# Side-chain changes in a nanobody modelled against a DUF4916 domain-containing protein

The target is a DUF4916 domain-containing protein from Bradyrhizobium sp.

Target sequence: MVCIPHMVGTLLWLCDGCTNNRNKGLGLAVAHKKGWLPDKDWTAIQRLVPIPCVDLLLTRRLPGGGLDVGLILREAPLEGQRWCLVGGRVLLNESSREAIKRQIFETLGRGVRCILPRKPEPLLVAEYFSVKRPRSLFDPRQHAIALTFSVEVKGTMKAQGEALDFRWFDSQSLLPSASFGFGQKKVVQECIRRLLDLN

Starting nanobody, numbered sequentially along the chain: QVQLVESGGGLVQAGGSLRLSCAASGSDFSRLNLGWYRQAPGKQREVVATSEKNGQTYYADSVKGRFTISRDNDKNTVDLQMNNLKPEDTADYYCRAFLGQKGKRGKLYWGQGTQVTVSS

A model of the two together, with the target as the first chain:
């Protein structure tokens, strides 16, 4: 039996039948975790506590030593269509490595191969506040604390889910700030600077 | 495929009210992230208010406290109640729907727009 790996599921009823109370033989435990909270409860949590996220600067190396960064076009709250980092919430009991892979799969499909160490480390932490603050990043949906990683990827990027499009951009020729959602041009620039410093 | 039809625009004096309505057809309405956008002459289109499929609503600072977005999943409508209108609110108003699709590219749909003019 091929189980769907440990996703937070969408089930709203308790799996109580085995303990009656054991349904582990069904192979759905991870999917159940993703759905353990009703949308109402999840939305309430999003309003009440800071939300840990992973954000991903996707990279590829070019012949001749150039570096491209990959971004998605999506609907950004209160901004319309903007270029953004791939990313989103870390789920309950999900490691950063697992969240990185899940975000890439959900956003760009299964044809993407990630080059990740066993214990990835973020390049920076970016904070997005649910209210506008001077010199701060803004996300009206939530107070997000985003562990921001560079992730070298290969294969085929197939924009899906929340993504309207995916494109590679020359790291030396980014679009104007107004083209980015959540103020992310600054985040992308700092990630590129740190990535190049590490080499 | 989603089709969006706006109505309710018109001419109103400053301080007055209008209610815009957007009727949606063609897709499961409850899965749509919905919004109202506006574009004043010579300016870029901007977001006014959004109604996300999870029930959350968001407002541009310029309209908070004056405008209210509401959705009705039974009638397949998203409305914008606009109170205490100002000349600065004069614009073409557009309904927008976003459908996130598993395994497929997300899709945006736009209405044709309805004109709102606020006279001083």
């Amino acid at each position: 039996m091929v189980c769907i790996p440990h996703m937070v599921g969408t089930l709203l009823w308790l799996c109580d039948g085995c303990t009656n109370n054991r349904n582990k033989g069904l192979g759905l435990a991870v999917a159940h975790k993703k759905g353990w909270l009703p949308d109402k409860d999840w939305t309430a949590i999003q309003r009440l506590v800071p939300i840990p996220c992973v954000d991903l600067l996707l990279t590829r190396r070019l012949p001749g030593g150039g570096l491209d960064v990959g971004l998605i076009l999506r609907e950004a709250p209160l901004e319309g269509q903007r270029w953004c980092l791939v990313g989103g919430r870390v789920l309950l009991n999900e490691s950063s490595r697992e969240a990185i892979k899940r975000q890439i799969f959900e956003t760009l499909g299964r044809g993407v191969r990630c080059i990740l160490p066993r214990k990835p480390e973020p390049l920076l932490v970016a904070e997005y506040f649910s209210v506008k603050r001077p010199r701060s990043l803004f996300d009206p949906r939530q107070h997000a604390i985003a562990l921001t990683f560079s992730v070298e990827v290969k294969g085929t990027m197939k924009a899906q889910g929340e993504a309207l499009d995916f494109r590679w951009f020359d790291s030396q020729s980014l679009l104007p700030s107004a083209s980015f959602g959540f103020g992310q041009k600054k985040v992308v620039q700092e990630c590129i600077r740190r990535l190049l410093d590490l080499n | 495929q989603v089709q969006l039809v706006e109505s309710g625009g018109g001419l109103v004096q400053a301080g007055g009210s209008l209610r815009l309505s957007c009727a949606a057809s063609g897709s499961d309405f409850s899965r749509l992230n919905l919004g109202w956008y506006r574009q004043a002459p010579g300016k870029q289109r901007e977001v006014v208010a959004t109604s996300e499929k999870n029930g959350q609503t968001y407002y541009a600072d310029s309209v908070k406290g004056r405008f209210t977005i509401s959705r009705d999943n039974d009638k397949n409508t998203v409305d914008l109640q606009m109170n205490n209108l100002k000349p600065e609110d004069t614009a073409d108003y557009y309904c927008r729907a976003f459908l996130g699709q598993k395994g497929k590219r997300g899709k945006l749909y736009w209405g044709q727009g309805t004109q709102v003019t606020v006279s001083s």

All structures and effects on binding described here come from computational prediction, not from laboratory experiment.

## 1. Position 28

The first step changes the binder's aspartate 28 to threonine in CDR1, where Asp28 has no lasting contact with the target. After this change, the binder is expected to gain affinity over the starting design, and the variant becomes the baseline. Thr28 also stays off the interface, although framework Tyr37 acquires a hydrogen bond to target Gln81. Any benefit is presumably indirect.

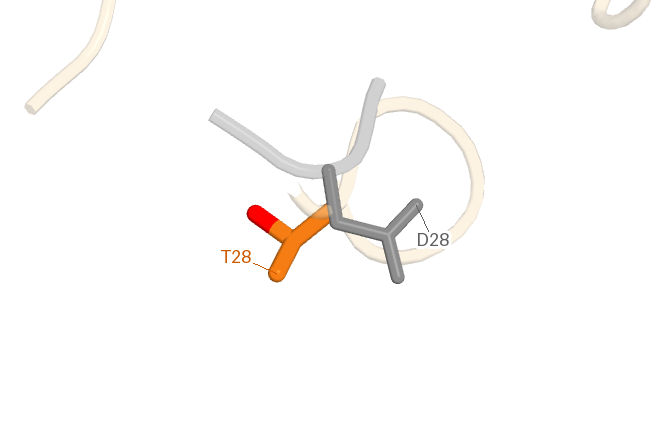
Aspartate 28 to threonine, with the old side chain gray and the new one orange; target residues, blue in these close-ups, are too distant to appear. Throughout, dashed lines are the polar contacts of just the one model drawn; a bond that most other predictions lack is treated as absent in the text.

## 2. Positions 54, 103, 104 and 105

This step changes asparagine 54 to aspartate in CDR2 and, in CDR3, glycine 103 to aspartate, lysine 104 to arginine and arginine 105 to leucine. Asn54 rests on target Asp39, Gly103 grazes Lys158 and Gln160, and Lys104 bonds backbone to backbone with Gly161. Arg105 packs against target Leu164, hydrogen-bonds to its backbone and forms a salt bridge with Asp165.

The modelled interaction loses much of the baseline's strength, and the variant is set aside. No reliable binding arrangement emerges. Leucine cannot form the salt bridge, and Asp54 would face another acid, but neither explanation is tested alone.

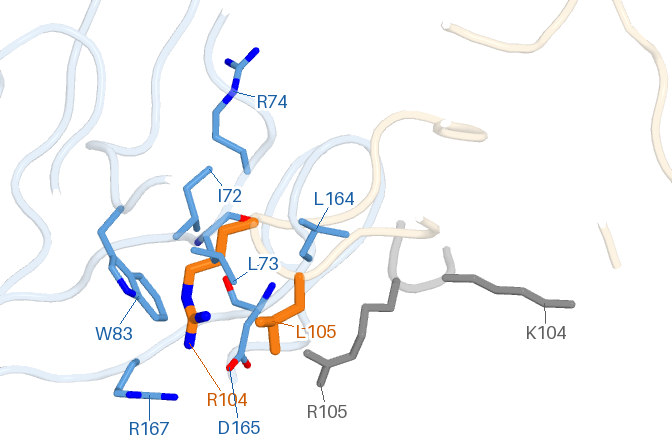
Lysine 104 to arginine and arginine 105 to leucine, overlaid on the earlier pose near target Leu164, Asp165 and Arg167.

## 3. Position 53

Here lysine 53 changes to phenylalanine, replacing a CDR2 residue with no consistent target contact. The variant's predicted affinity is far lower than the baseline's, so Lys53 stays. Phe53 only brushes target Asp39. Losing a positive charge near an acid might matter, but the contacts do not explain so large a drop.

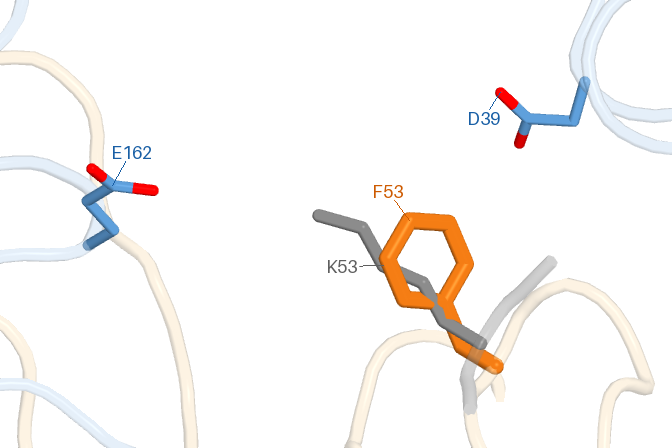
Lysine 53 to phenylalanine, with target Asp39 and Glu162.

## 4. Positions 58 and 105

The changes are tyrosine 58 to leucine and arginine 105 to lysine. Tyr58, in CDR2, lies against target Leu78, Pro140 and Arg141, while Arg105 engages Leu164 and Asp165. Applied together, they are predicted to benefit binding, and both enter the baseline.

Leu58 keeps the same partners, suggesting that an aliphatic side chain suffices for this largely nonpolar patch. Lys105 preserves the salt bridge, packs against target Ala159 and Leu164, and pairs with the Ala159 backbone. Binder Gln56 moves from target Thr43 to Arg141, and Gly103 gains a backbone hydrogen bond to Gln160, while the Tyr37 bond to Gln81 and the packing of Phe98 on Glu75 lapse. The gain cannot be assigned to either change alone.

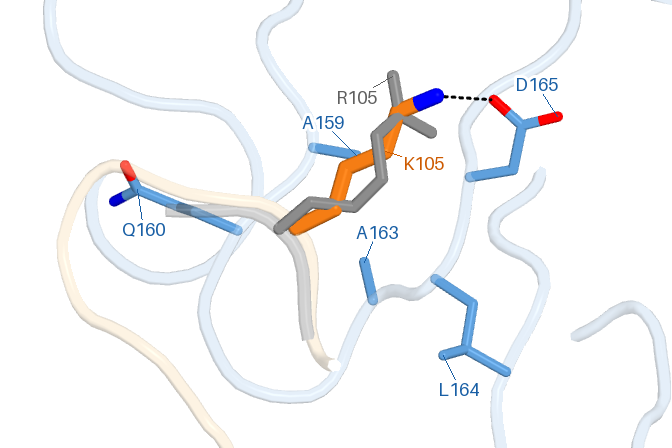
Arginine 105 to lysine, with target Ala159, Leu164 and Asp165.

## 5. Position 59

This step changes tyrosine 59 to glutamate, at a CDR2 position that only skims target Leu78. The change is likely neutral for binding relative to the baseline and is not kept. Glu59 makes the same marginal contact, so the ring probably contributes little.

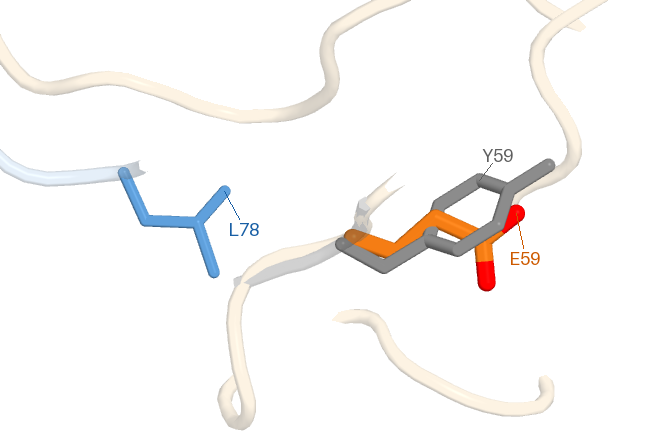
Tyrosine 59 to glutamate, beside target Leu78.

## 6. Positions 103 and 108

Within CDR3, the changes are glycine 103 to isoleucine and leucine 108 to tryptophan. The Gly103 backbone hydrogen-bonds to target Lys158 and Gln160, and Leu108 sits against Glu75, Gln81 and Leu164. Their computed effect is to reduce binding sharply, and the baseline stands.

Ile103 makes only glancing contact with Gln160, and Trp108 no longer packs on Gln81. Binder Gly106 also loses its backbone bond to target Ala163, and Val47 leaves Glu79. A branched residue at 103 or a large ring at 108 may pull the loop out of alignment.

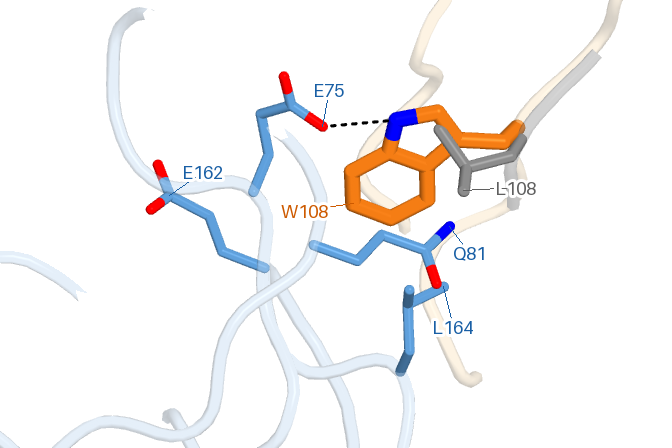
Leucine 108 to tryptophan, among target Glu75, Gln81, Glu162 and Leu164.

## 7. Positions 31, 59, 101 and 106

This step combines arginine 31 to tyrosine, tyrosine 59 to phenylalanine, glutamine 101 to tyrosine and glycine 106 to alanine. Arg31, in CDR1, has no regular partner, and Tyr59 grazes target Leu78. In CDR3, Gln101 and Gly106 pair with the backbones of target Gly161 and Ala163, respectively. After these changes, the binder is expected to lose affinity relative to the baseline, and none is adopted.

Positions 31 and 59 remain peripheral. Ala106 packs against Leu164 and Phe98 regains Glu75, but the backbone bonds from binder positions 101, 103, 105 and 106 disappear. The added packing apparently cannot compensate, though which change disturbs the loop is unresolved.

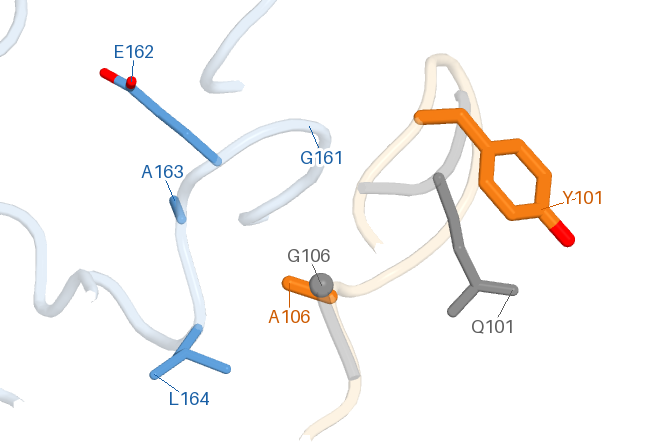
Glycine 106 to alanine and glutamine 101 to tyrosine, along target Gly161 to Leu164.

## 8. Position 33

The change is asparagine 33 to serine, at a CDR1 site without persistent target contact. The predicted interaction keeps the strength of the baseline, which retains Asn33. Serine likewise finds no partner, consistent with a minor role for this position.

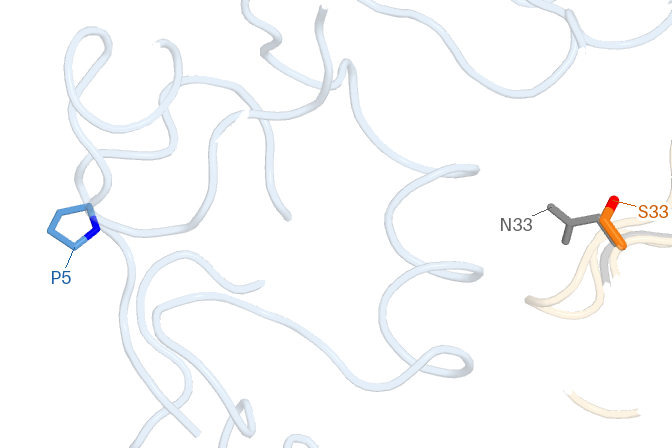
Asparagine 33 to serine, with target Pro5.

## 9. Position 54

Next comes asparagine 54 to glutamate, where Asn54 rests against target Asp39. The variant's modelled affinity is about the same as the baseline's, and it is not carried forward. Glu54 touches both Asp39 and Trp42, so the extra packing may offset charge repulsion. An acid here is thus not necessarily harmful, which weakens the charge argument for Asp54 in step 2.

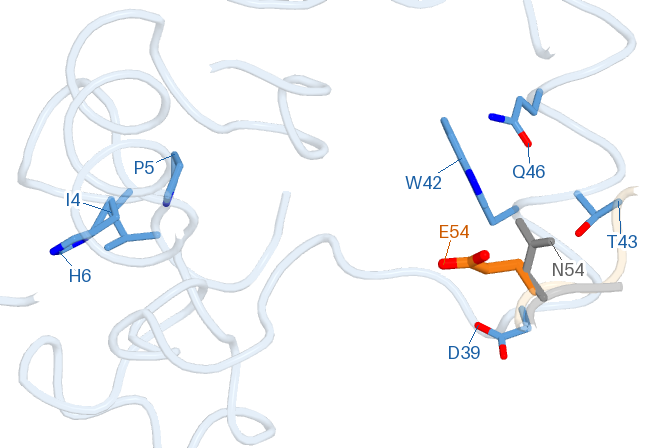
Asparagine 54 to glutamate, near target Asp39, Trp42 and Thr43.

## 10. Positions 56, 103, 105 and 107

The changes are glutamine 56 to serine, glycine 103 to tyrosine, lysine 105 to tryptophan and lysine 107 to glutamine. Gln56 packs against target Arg141 and bonds to its backbone, while Gly103 bonds to Lys158 and Gln160. Lys105 engages Ala159, Leu164 and Asp165, and Lys107 skims Leu164.

Applied to this binder, the set is predicted to be strongly detrimental, and it is dropped. The binder has no dependable placement on the target. As in step 2, position 105 loses the charge that complements Asp165, a plausible cause that the accompanying changes leave unproven.

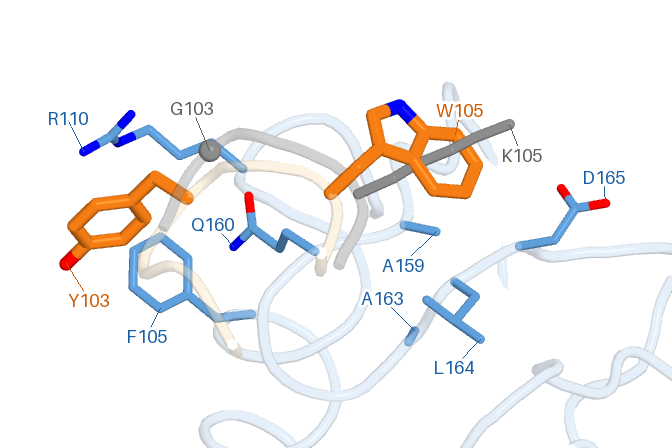
Lysine 105 to tryptophan and glycine 103 to tyrosine, with target Arg110, Gln160, Leu164 and Asp165.

## 11. Position 52

This step changes glutamate 52 to asparagine, at a CDR2 position with no stable contact. The change is likely neutral for binding, and the baseline is unaltered. Asn52 is equally unengaged. Binder Gly103 loses its bond to target Lys158, suggesting that this bond is dispensable.

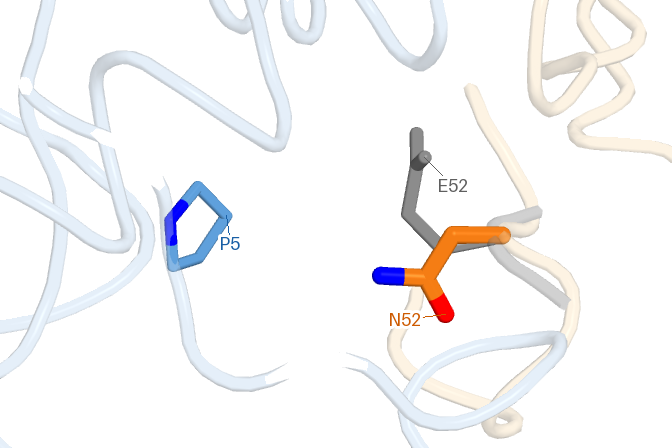
Glutamate 52 to asparagine, with target Pro5.

## 12. Position 56

Here glutamine 56 changes to glutamate, altering the residue that packs on target Arg141 and hydrogen-bonds to its backbone. The computed effect on binding is essentially nothing, so Gln56 remains. Glu56 keeps the packing but loses the bond and forms no salt bridge. Attraction to the arginine may balance that loss, or packing may simply matter more.

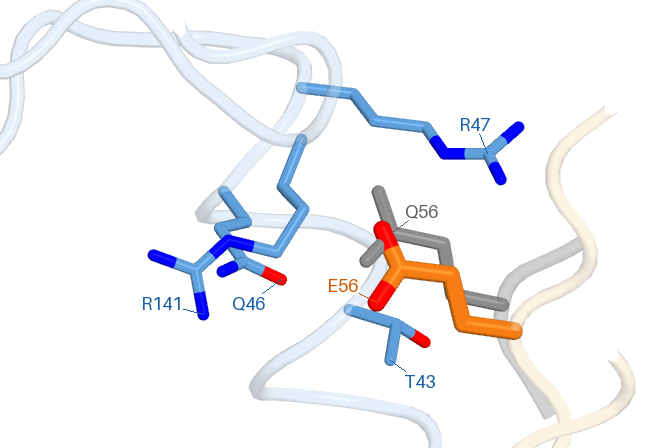
Glutamine 56 to glutamate, near target Arg47 and Arg141.

## 13. Position 103

The change is glycine 103 to arginine, where the glycine backbone bonds to target Lys158 and Gln160. The binder is expected to show parity in affinity with the baseline, which keeps Gly103. Arg103 gives up those bonds and approaches the like-charged target Arg110, but binder Lys102 gains a backbone bond to Gln160, perhaps compensating. Bulk at 103 is therefore insufficient to explain steps 6 and 10.

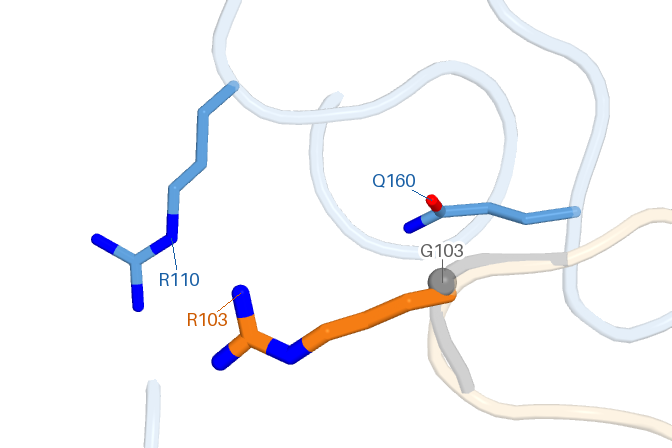
Glycine 103 to arginine, with target Arg110 and Gln160.

## 14. Positions 54, 58, 106 and 108

This step combines asparagine 54 to aspartate, leucine 58 to tyrosine, glycine 106 to proline and leucine 108 to isoleucine. Asn54 touches target Asp39, and Leu58 covers Leu78, Pro140 and Arg141. Gly106 pairs with the Ala163 backbone, while Leu108 contacts Glu75, Gln81 and Leu164.

The modelled interaction is far weaker than the baseline's, and the variant is discarded. No trustworthy complex is obtained. Tyr58 was accommodated earlier, so proline is a likelier suspect: it lacks an amide hydrogen and restricts the backbone where it meets Ala163. Asp54 and Ile108 may also contribute.

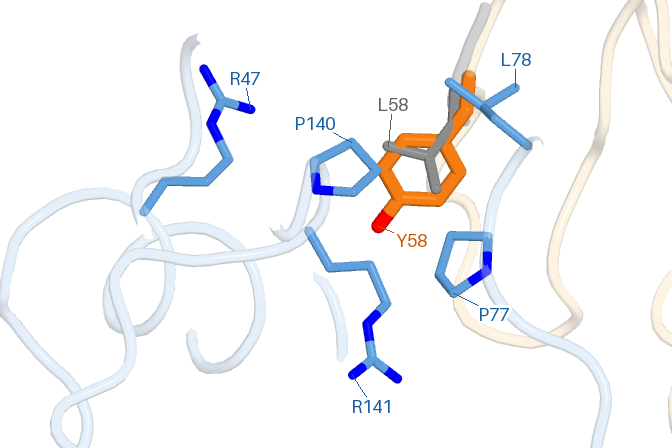
Leucine 58 to tyrosine, with target Leu78, Pro140 and Arg141.

## 15. Positions 53, 98, 100 and 106

The changes are lysine 53 to phenylalanine and, in CDR3, phenylalanine 98 to isoleucine, glycine 100 to alanine and glycine 106 to alanine. Lys53 now grazes target Asp39, Phe98 packs against Glu162 and Leu164, Gly100 skims Gly161, and Gly106 bonds to Ala163. The variant's predicted affinity is higher than the baseline's, and all four changes are kept.

Ile98 packs on target Glu75 and Ala100 on Gly161. Ala106 preserves the Ala163 bond while covering Glu162 and Leu164, the former partners of Phe98. Binder Tyr37 regains Gln81 and Lys105 packs against Asp165, whereas Gly103 releases Lys158 and Leu108 retains only Gln81. Phe53 makes no lasting contact.

The smaller residue at 98 may leave room for the methyl group at 106, and both alanines may stiffen the loop, though no change is isolated. Phe53 and Ala106 each appeared in a variant predicted to bind less well, so their effects seem to depend on context.

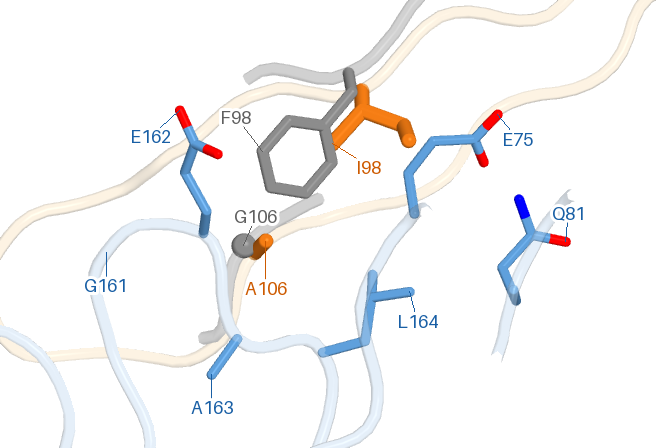
Glycine 106 to alanine and phenylalanine 98 to isoleucine, with target Glu75, Glu162, Ala163 and Leu164.

## What the predictions favor

The best design comes from step 15 and carries Thr28, Phe53, Leu58, Ile98, Ala100, Lys105 and Ala106. It is predicted to bind far better than the starting nanobody, with a confidently modelled interface.

Its sequence is: QVQLVESGGGLVQAGGSLRLSCAASGSTFSRLNLGWYRQAPGKQREVVATSEFNGQTLYADSVKGRFTISRDNDKNTVDLQMNNLKPEDTADYYCRAILAQKGKKAKLYWGQGTQVTVSS

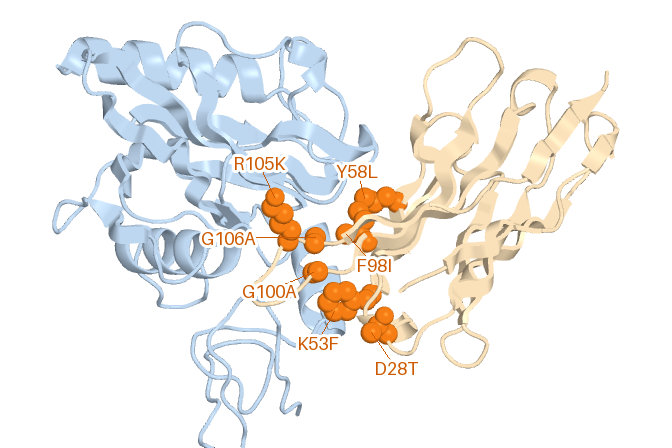
The whole final complex, with the target pale blue, the binder pale orange and side chains that differ from the start as orange spheres.

The predictions favor a CDR3 whose backbone, at positions 101, 103, 105 and 106, hydrogen-bonds along the target loop from Ala159 to Ala163. They favor a positive side chain at 105 opposite target Asp165, small residues at 100 and 106, and moderate aliphatic residues at 98 and 108. Leucine at 58 suits the target's Leu78, Pro140 and Arg141 patch, with glutamine or glutamate at 56 beside it. Binder Tyr37 and Arg96 engage target Glu75, Val47 packs on Leu78 and Glu79, and Asp61 pairs with Lys132, although these positions are never varied.

Positions 33, 52 and 59 appear tolerant but offer no predicted gain. The combinations to avoid are those that remove the charge at 105, place proline at 106 or otherwise break the CDR3 backbone pairing, and Phe53 is disfavored without its accompanying changes.